# Designing a minibinder against a DUF192 domain

The binder covers a surface made mostly of loops on a DUF192 domain-containing protein from an Armatimonadota bacterium. This surface mixes exposed backbone and aromatic side chains with acidic and basic patches. All structures and binding effects described here are inferred by computation, not observed in experiments.

Target sequence: MKAALVALAALFLLAGCERSAPESQSTEVEPPLSDNSQGGSRRAPPEARRTPLDSIPTILLKVKDTEITAWVADTDEVRTEGLMFVTEDQMPEDCGMLFVFPDVDYLGFWMKNTLIPLDIAFLRSDGTIVTIHTMSALDESTYRSTEPAQYALEMHAGWFDRHGVNVGDKVDLSALVGEVEE

Starting binder, 74 residues: MKKIEDYFDEVGLSKSRRKFLKKRIKEDYGEKEEMSEEEMVEFLEDEVEERKEFSMQVMVFVERLLEYLKKKKQ

The predicted pose of the binder on its target:
């Protein structure tokens, strides 16, 4: 539990997003082909996760009648990576990722480098679900909100259906922040 | 050449979106206050392409500004 000290972890002791199963140290070596990047302004494509999941803060959310734990992606860096390279063992059933945007607009997501299938719900500012998609692993087509939204919530594929959650239902976002930034 | 803010004004970008794009422009082009339309289109095209390479999310407002600039003669 020593990592809990670093990130207000005292409040996150109950977060269910971290797997407790021991992880073998099959760590790996340096990637062998690293010269695929070119000069210019483009970044090299990622080959592995850059932000450890356990470094991302979590909150408790109530989705209709079910409580979940959500990683909060409220910076461009965390939103950009999302759940790329996450394996099923790293994401418990009632854990997800809440994407938080500073503005309301149409949102779009795809599943590049995303190894497990996911459901996505797009939410208005008040937490109302306006669009739900089930997304296939590695699908590079774009999944879009049908209305402007301010949040997106990703769960395991089928999660919303299994919990009777449909368009029009609410996510209680009151735990998200006390202060709304400008 | 035109002030970078003037491009943003034409599509009404929010304060946070302007801050984001200015940061990206600075990272890629250094300190600039003005860009030609060709430079701006090239920057936005690169942003869209880079996101396809490393991002789970699509930045719809970037695509919208790019489309606007390409269609300005319509």
């Amino acid at each position: 539990m020593k990592a809990a000290l670093v990130a207000l972890a005292a409040l996150f002791l109950l977060a269910g997003c971290e797997r407790s199963a021991p992880e073998s140290q099959s760590t790996e070596v340096e990637p062998p082909l690293s010269d695929n990047s070119q000069g210019g302004s483009r970044r090299a494509p990622p080959e592995a996760r850059r932000t450890p999941l356990d470094s991302i803060p979590t909150i408790l959310l109530k989705v209709k009648d079910t409580e979940i734990t959500a990683w909060v992606a409220d910076t461009d860096e965390v939103r950009t990576e999302g759940l790329m390279f996450v394996t099923e063992d790293q994401m418990p059933e009632d854990c997800g990722m809440l994407f938080v945007f500073p503005d309301v607009d149409y949102l779009g997501f795809w599943m590049k480098n995303t190894l497990i299938p996911l459901d996505i719900a797009f939410l208005r500012s008040d937490g109302t679900i306006v669009t739900i998609h089930t997304m296939s692993a590695l699908d590079e087509s774009t999944y879009r909100s049908t209305e402007p939204a301010q949040y997106a919530l990703e769960m395991h594929a089928g999660w919303f259906d299994r919990h009777g959650v449909n368009v029009g239902d609410k996510v209680d976002l009151s735990a998200l922040v006390g202060e709304v930034e400008e | 050449m035109k002030k970078i803010e003037d491009y943003f004004d034409e599509v009404g970008l929010s304060k946070s979106r302007r801050k984001f794009l200015k940061k990206r422009i600075k990272e890629d082009y250094g300190e600039k206050e003005e860009m030609s339309e060709e430079e701006m289109v090239e920057f936005l095209e690169d942003e869209v392409e880079e996101r396809k390479e490393f991002s789970m999310q699509v930045m719809v407002f970037v695509e919208r500004l790019l489309e606007y600039l390409k269609k300005k003669k319509q």

Binder residues 55–58, a loop between the third and fourth helices, lie along target G108–W110 and beside target T80. The second helix meets target D103 and D105. Each mutant is compared with the parent, the best design up to that point.

## R17F/V58I/F61V

In the binder's second helix, R17 forms salt bridges with target D103 and D105. V58 pairs its backbone with target G108, and F61 grazes target D105.

The mutant is predicted to destabilize the complex greatly and is discarded. No reliable pose emerges. Phenylalanine cannot make salt bridges, but that may be only one part of the problem.

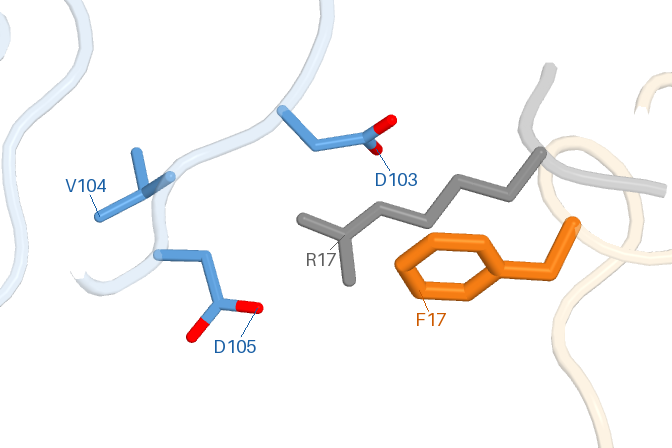
R17F near target D103 and D105, overlaid on the parent's pose, with the old side chain gray, the new one orange and target residues blue. Only one of the repeated predictions is pictured each time, with dashes for its possible hydrogen bonds; the description keeps to bonds found in a majority of the models.

## E49K/R51A

Both positions are in the third helix. E49 has no lasting target contact, while R51 forms a salt bridge with target D76 and a hydrogen bond to target T80.

The predicted loss is large, and the parent stays. With the mutant's placement uncertain, the effects of reversing a charge and removing the arginine cannot be separated.

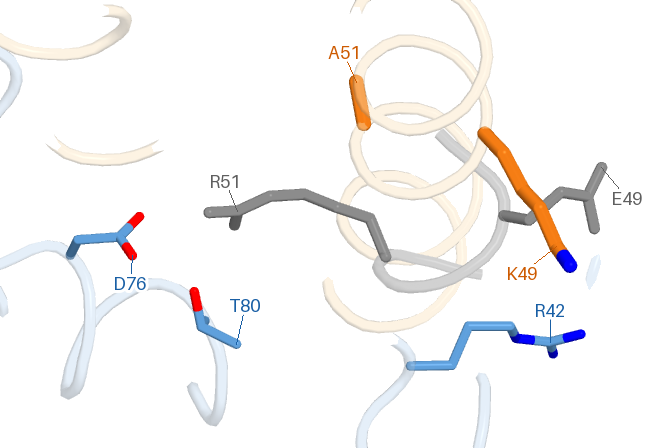
R51A and E49K, overlaid on the parent's pose, with target R42, D76 and T80.

## E50G/K52R/V58L

E50 brushes target S41–R43. K52 rests on target W110 and makes a backbone hydrogen bond to target K112, while V58 lies against target G108.

Predicted affinity decreases, so these mutations are dropped. The pose is again unresolved. Glycine may loosen the third helix, or leucine may fit the loop poorly.

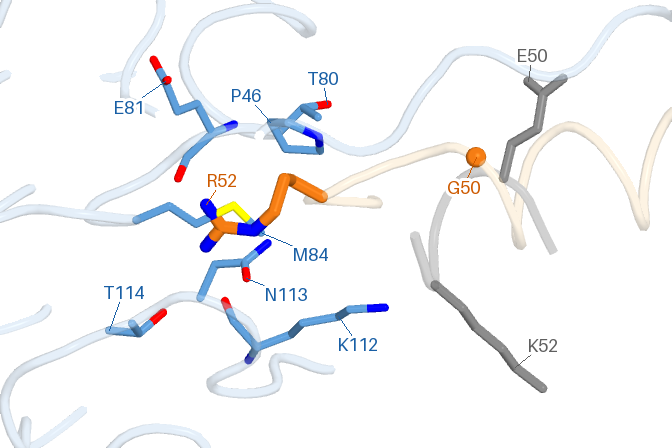
K52R and E50G, overlaid on the parent's pose, with target residues including P46, T80 and K112.

## M56R/F61P

M56 pairs its backbone with target T80 and W110, and its side chain lies against target G82, L83, T114 and E154. F61, early in the fourth helix, hardly reaches target D105.

This mutant comes out ahead in the prediction and becomes the parent. R56 keeps the backbone pairing and packs against target M84, F109 and T114. It adds a salt bridge to target E154 and hydrogen bonds to target T114 and the W110 backbone. Arginine plausibly suits a site with greasy walls and a polar end, although P61, now against target D105, may contribute. The gain comes despite R17 losing both salt bridges.

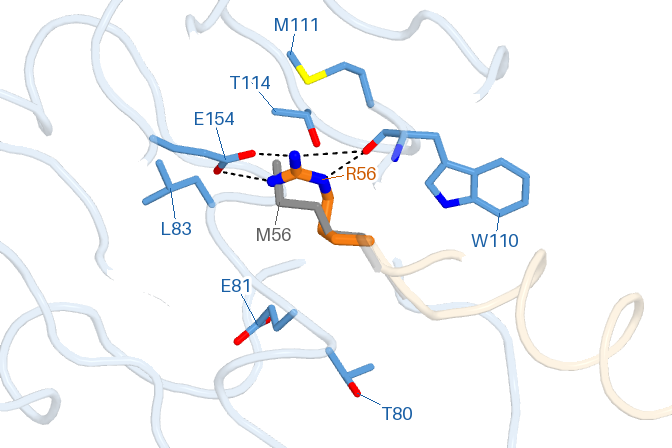
M56R among target residues including W110, T114 and E154.

## E53K/F54Y

At the end of the third helix, E53 skims target P45, P46 and K112, and F54 packs against target T80.

The pair is predicted to stabilize the complex and is carried forward. Y54 spans target R43, P46 and T80, while K53 remains peripheral. Tyrosine's polar-tipped ring may suit this partly polar surface, but its share of the gain is unknown.

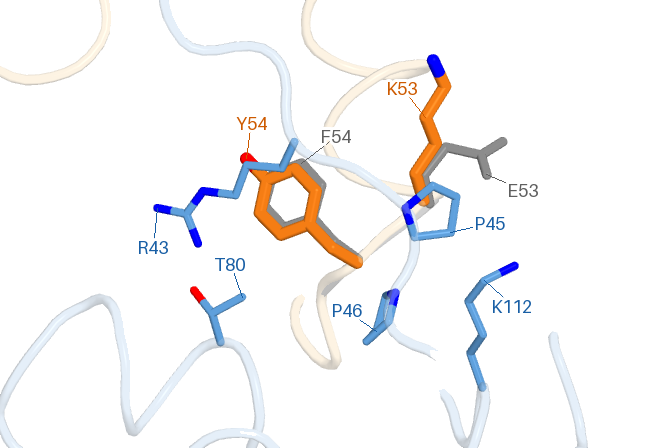
F54Y and E53K beside target R43, P45, P46, T80 and K112.

## S14K/R24M/K32R

S14, just before the second helix, hydrogen-bonds to target D103 and D105. R24 bonds to target S41 but sits near the like-charged target R42. K32 has no steady partner.

Predicted affinity is essentially unchanged, and the parent is retained. K14 rests against both aspartates without the hydrogen bonds, and neither M24 nor R32 engages the target. The lost bonds may matter little, or be offset by a more favorable charge balance.

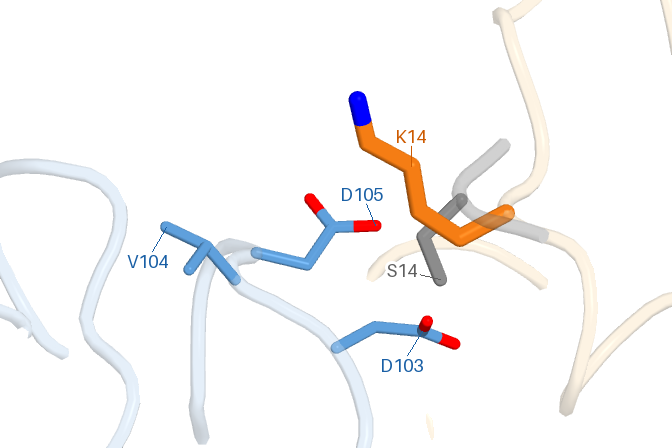
S14K beside target D103, V104 and D105.

## R51I/V60I

R51 bonds to target D76 and T80, and V60, in the fourth helix, touches target R144.

The prediction shows a tie, so neither mutation is kept. I51 leaves the target, while I60 reaches target Y106 and G108 as well as R144. Extra packing may compensate, or R51 may be dispensable, which cautions against blaming the earlier E49K/R51A result on its contacts alone.

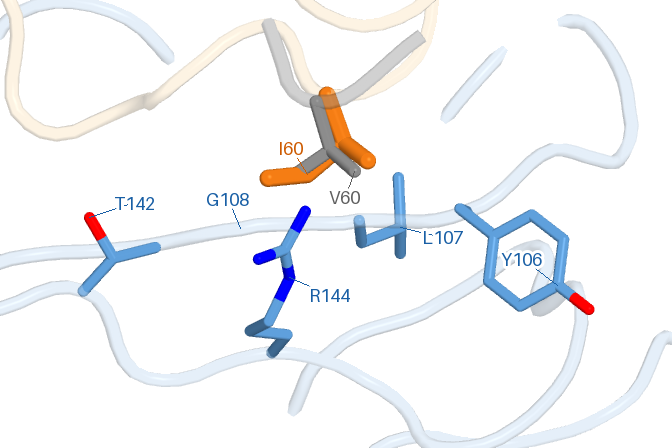
V60I with target Y106, G108 and R144.

## L13F/E27K

L13, in a loop, grazes target D105. E27, in the second helix, hydrogen-bonds to target S41.

There is no clear predicted gain or loss, and the parent stands. F13 makes no stable contact and K27 only brushes target Q38 and G39, suggesting that these edge positions contribute little.

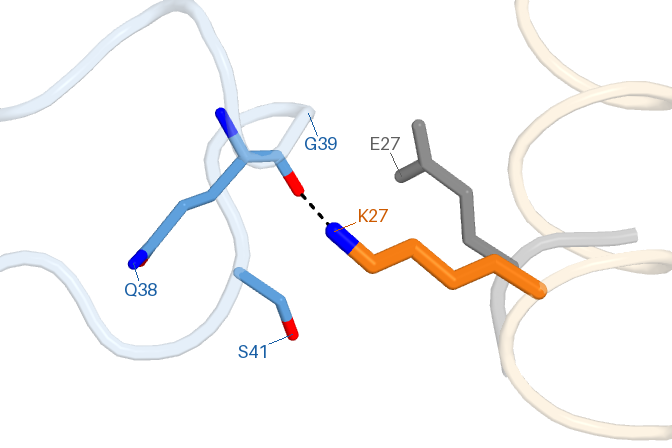
E27K near target Q38, G39 and S41.

## Y54R/R56I/V60G

Y54 covers target R43, P46 and T80, R56 reaches target E154, and V60 touches target R144.

Predicted affinity decreases sharply, and the mutant is set aside without a dependable pose. Isoleucine cannot reproduce arginine's polar bonds, R54 would face a like charge at target R43, and glycine offers no side chain for packing. Any of these could contribute.

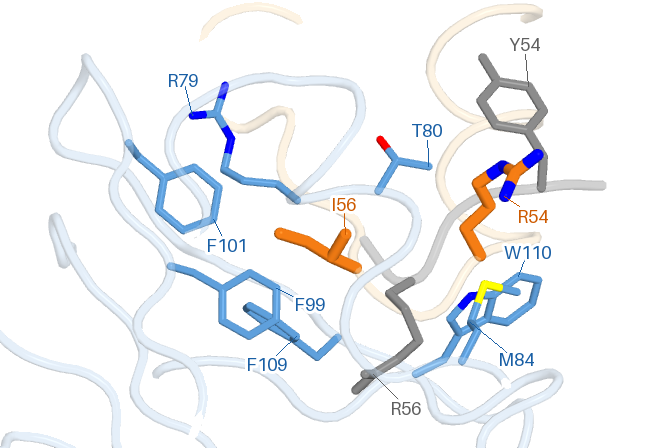
R56I and Y54R, overlaid on the parent's pose, with target residues including T80, M84, F109 and W110.

## S16H/R24Y/Q57S

S16, in the second helix, hydrogen-bonds to target D103, and R24 to target S41. In the binding loop, Q57 packs against target R79, F101 and F109.

The mutant falls behind in the prediction and is not kept. H16 still touches target P102 and E182 but loses the bonds to D103, and Y24 only skims target G39. S57 retains just target F109, so serine is probably too short to fill this site, though the other mutations may share the cost.

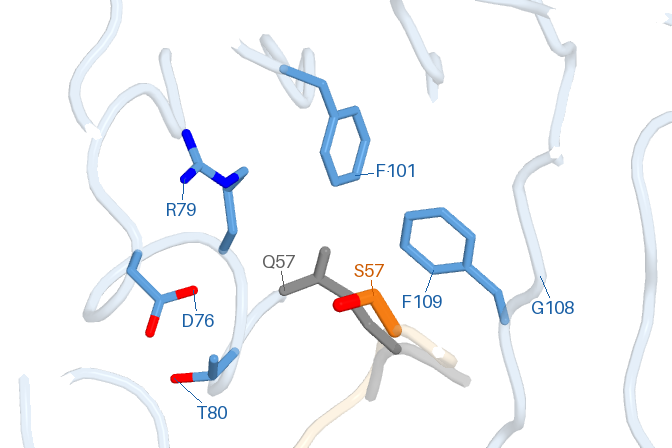
Q57S with target R79, F101 and F109.

## Y54K/R56E/Q57R

These mutations replace Y54 on target R43, P46 and T80, R56 at target E154, and Q57 on target R79, F101 and F109.

A large predicted loss leaves the parent in place. The pose shifts: K54 disengages, and R57 takes over the backbone pairing with target T80 and W110 and the salt bridge to target E154. The loop apparently slips by one residue, putting arginine rather than glutamate into the acidic site, but this does not rescue the interface.

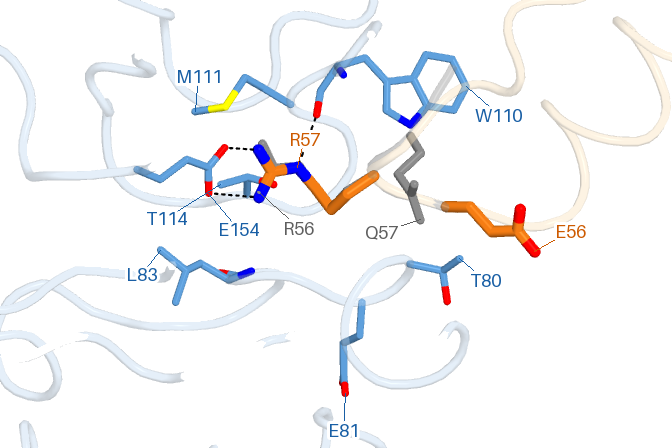
Q57R and R56E with target T80, W110, T114 and E154.

## Y54W/R56P/V60Y

Y54 lies over target R43, P46 and T80, R56 pairs with the target T80 and W110 backbone, and V60 meets target R144.

The combination is predicted to destabilize the complex severely and is rejected. In a shifted pose, W54 scarcely touches target W110, P56 lies on target G108–W110 and T142, and Y60 meets target Y106, L107 and R144. Proline lacks a backbone NH, which likely helps break the original pairing.

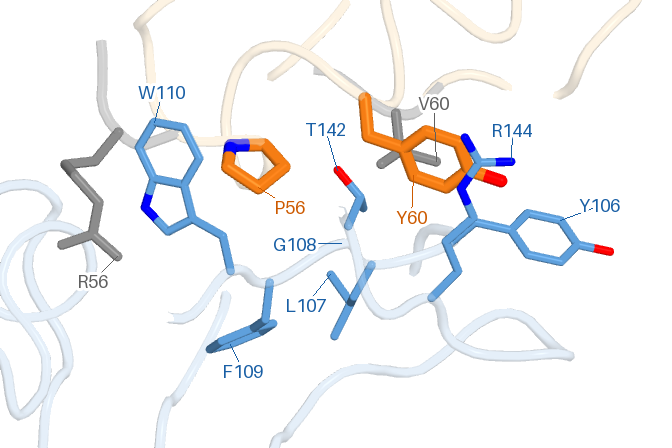
R56P and V60Y with target Y106–W110 and R144, the old binder overlaid on the new pose.

## S16A/R24E/R56N

S16 bonds to target D103, R24 to target S41, and R56 to target T114 and E154.

This mutant comes out far behind in the prediction, so the parent continues. A16 loses its side-chain hydrogen bond, and E24 hardly contacts target S41. N56 keeps the backbone pairing and bonds to the target R79 backbone, but reaches neither T114 nor E154. Backbone pairing alone seems insufficient, with the caveat that three positions change.

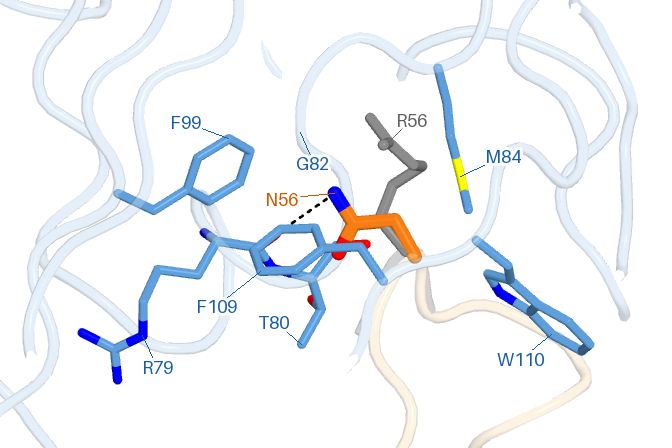
R56N with target R79, T80, F109 and W110.

## K52N/R56K/Q57F

K52 rests on target W110, R56 bonds to target T114 and E154, and Q57 lies against target R79, F101 and F109.

The result is a predicted loss, and the mutations are dropped. N52 preserves the old contacts, and F57 adds target T80. K56 keeps the salt bridge but not the hydrogen bond to target T114. Lysine may be an incomplete substitute for arginine, though the largely conserved contacts give no firm explanation.

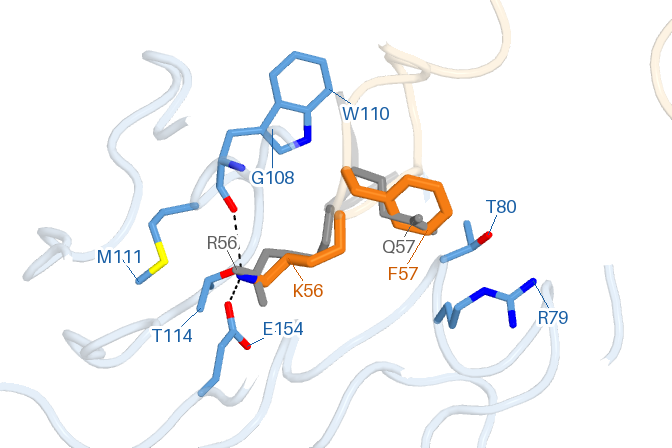
R56K and Q57F with target R79, T80, W110, T114 and E154.

## V48I/S55N/K73M

V48 and K73, in the third and fourth helices, have no persistent target contacts. S55 makes a backbone hydrogen bond to target W110.

Predicted affinity increases, making this mutant the parent. N55 keeps that bond and both packs against and hydrogen-bonds to target T80, while R51 lets go of target D76 and T80. Asparagine's longer reach is a plausible cause, but I48 and M73, still without target contacts, could act through the binder's fold.

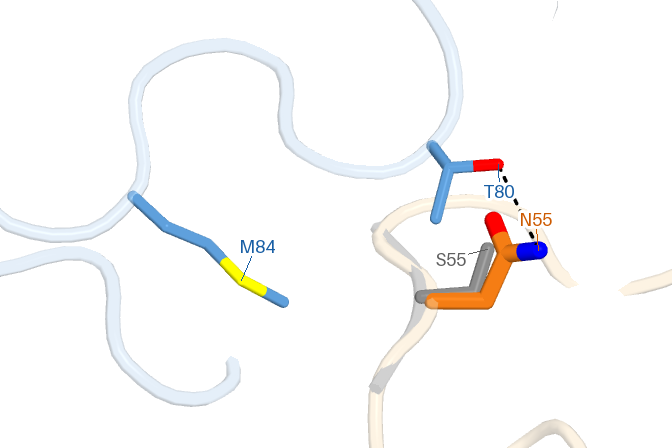
S55N beside target T80 and M84.

## K53R/E63L

K53 brushes target P45, P46 and K112. E63, in the fourth helix, forms a salt bridge with target R144.

The predicted loss is large, and neither mutation is kept. L63 hardly reaches target R144, R53 presses against the positively charged target R42, and S14 loses its hold on target D105. A lost attraction and a new repulsion probably both matter.

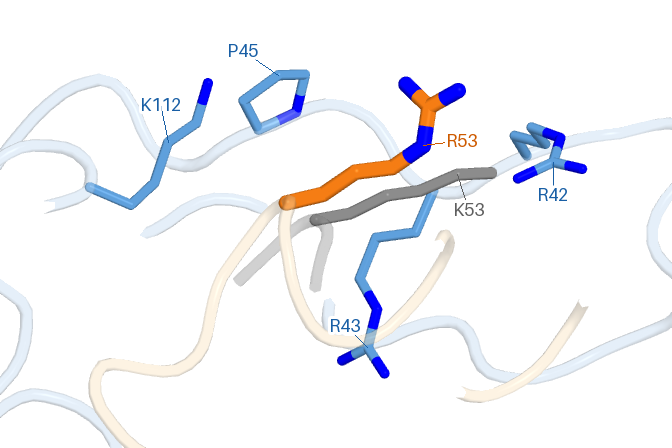
K53R near target R42, R43, P45 and K112.

## The final design

The best design carries V48I/E53K/F54Y/S55N/M56R/F61P/K73M. It is far ahead of the start in the prediction, with a confidently modelled interface.

Final sequence: MKKIEDYFDEVGLSKSRRKFLKKRIKEDYGEKEEMSEEEMVEFLEDEIEERKKYNRQVMVPVERLLEYLKKKMQ

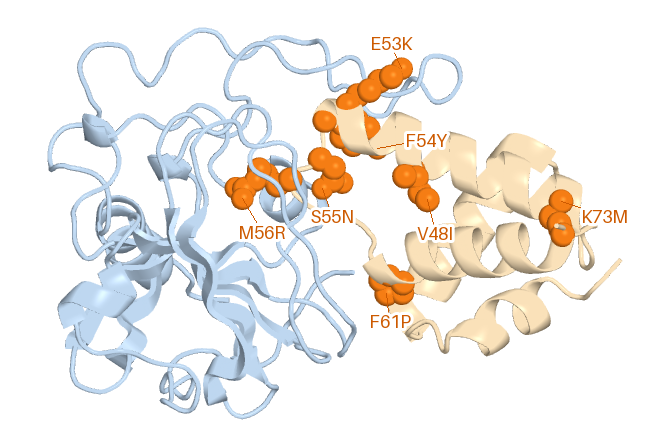
The final complex, with the target pale blue, the binder pale orange and side chains that differ from the start as orange spheres.

## What this target wants from a binder

The predictions favor a loop at binder positions 55–58 whose backbone pairs with target T80, G108 and W110. At its center they favor arginine at 56, long enough to pass target M84 and F109 and bond to T114 and E154. Around it, the preferred set is tyrosine at 54 over target R43 and P46, asparagine at 55 against target T80, glutamine at 57 on target F101 and F109, and valine at 58.

On the flanks, the modelled interface uses serine at 16 to bond to target D103, valine and proline at 60 and 61 to pack on target Y106, and glutamate at 63 to pair with target R144. Binder positions 13, 14, 27 and 32 appear more tolerant.

The predictions argue against short, branched, acidic or proline residues at 56, against pushing positive charge toward target R42 and R43, and against removing the acid at 63. Because every mutant combines several mutations, each single-position preference remains an inference.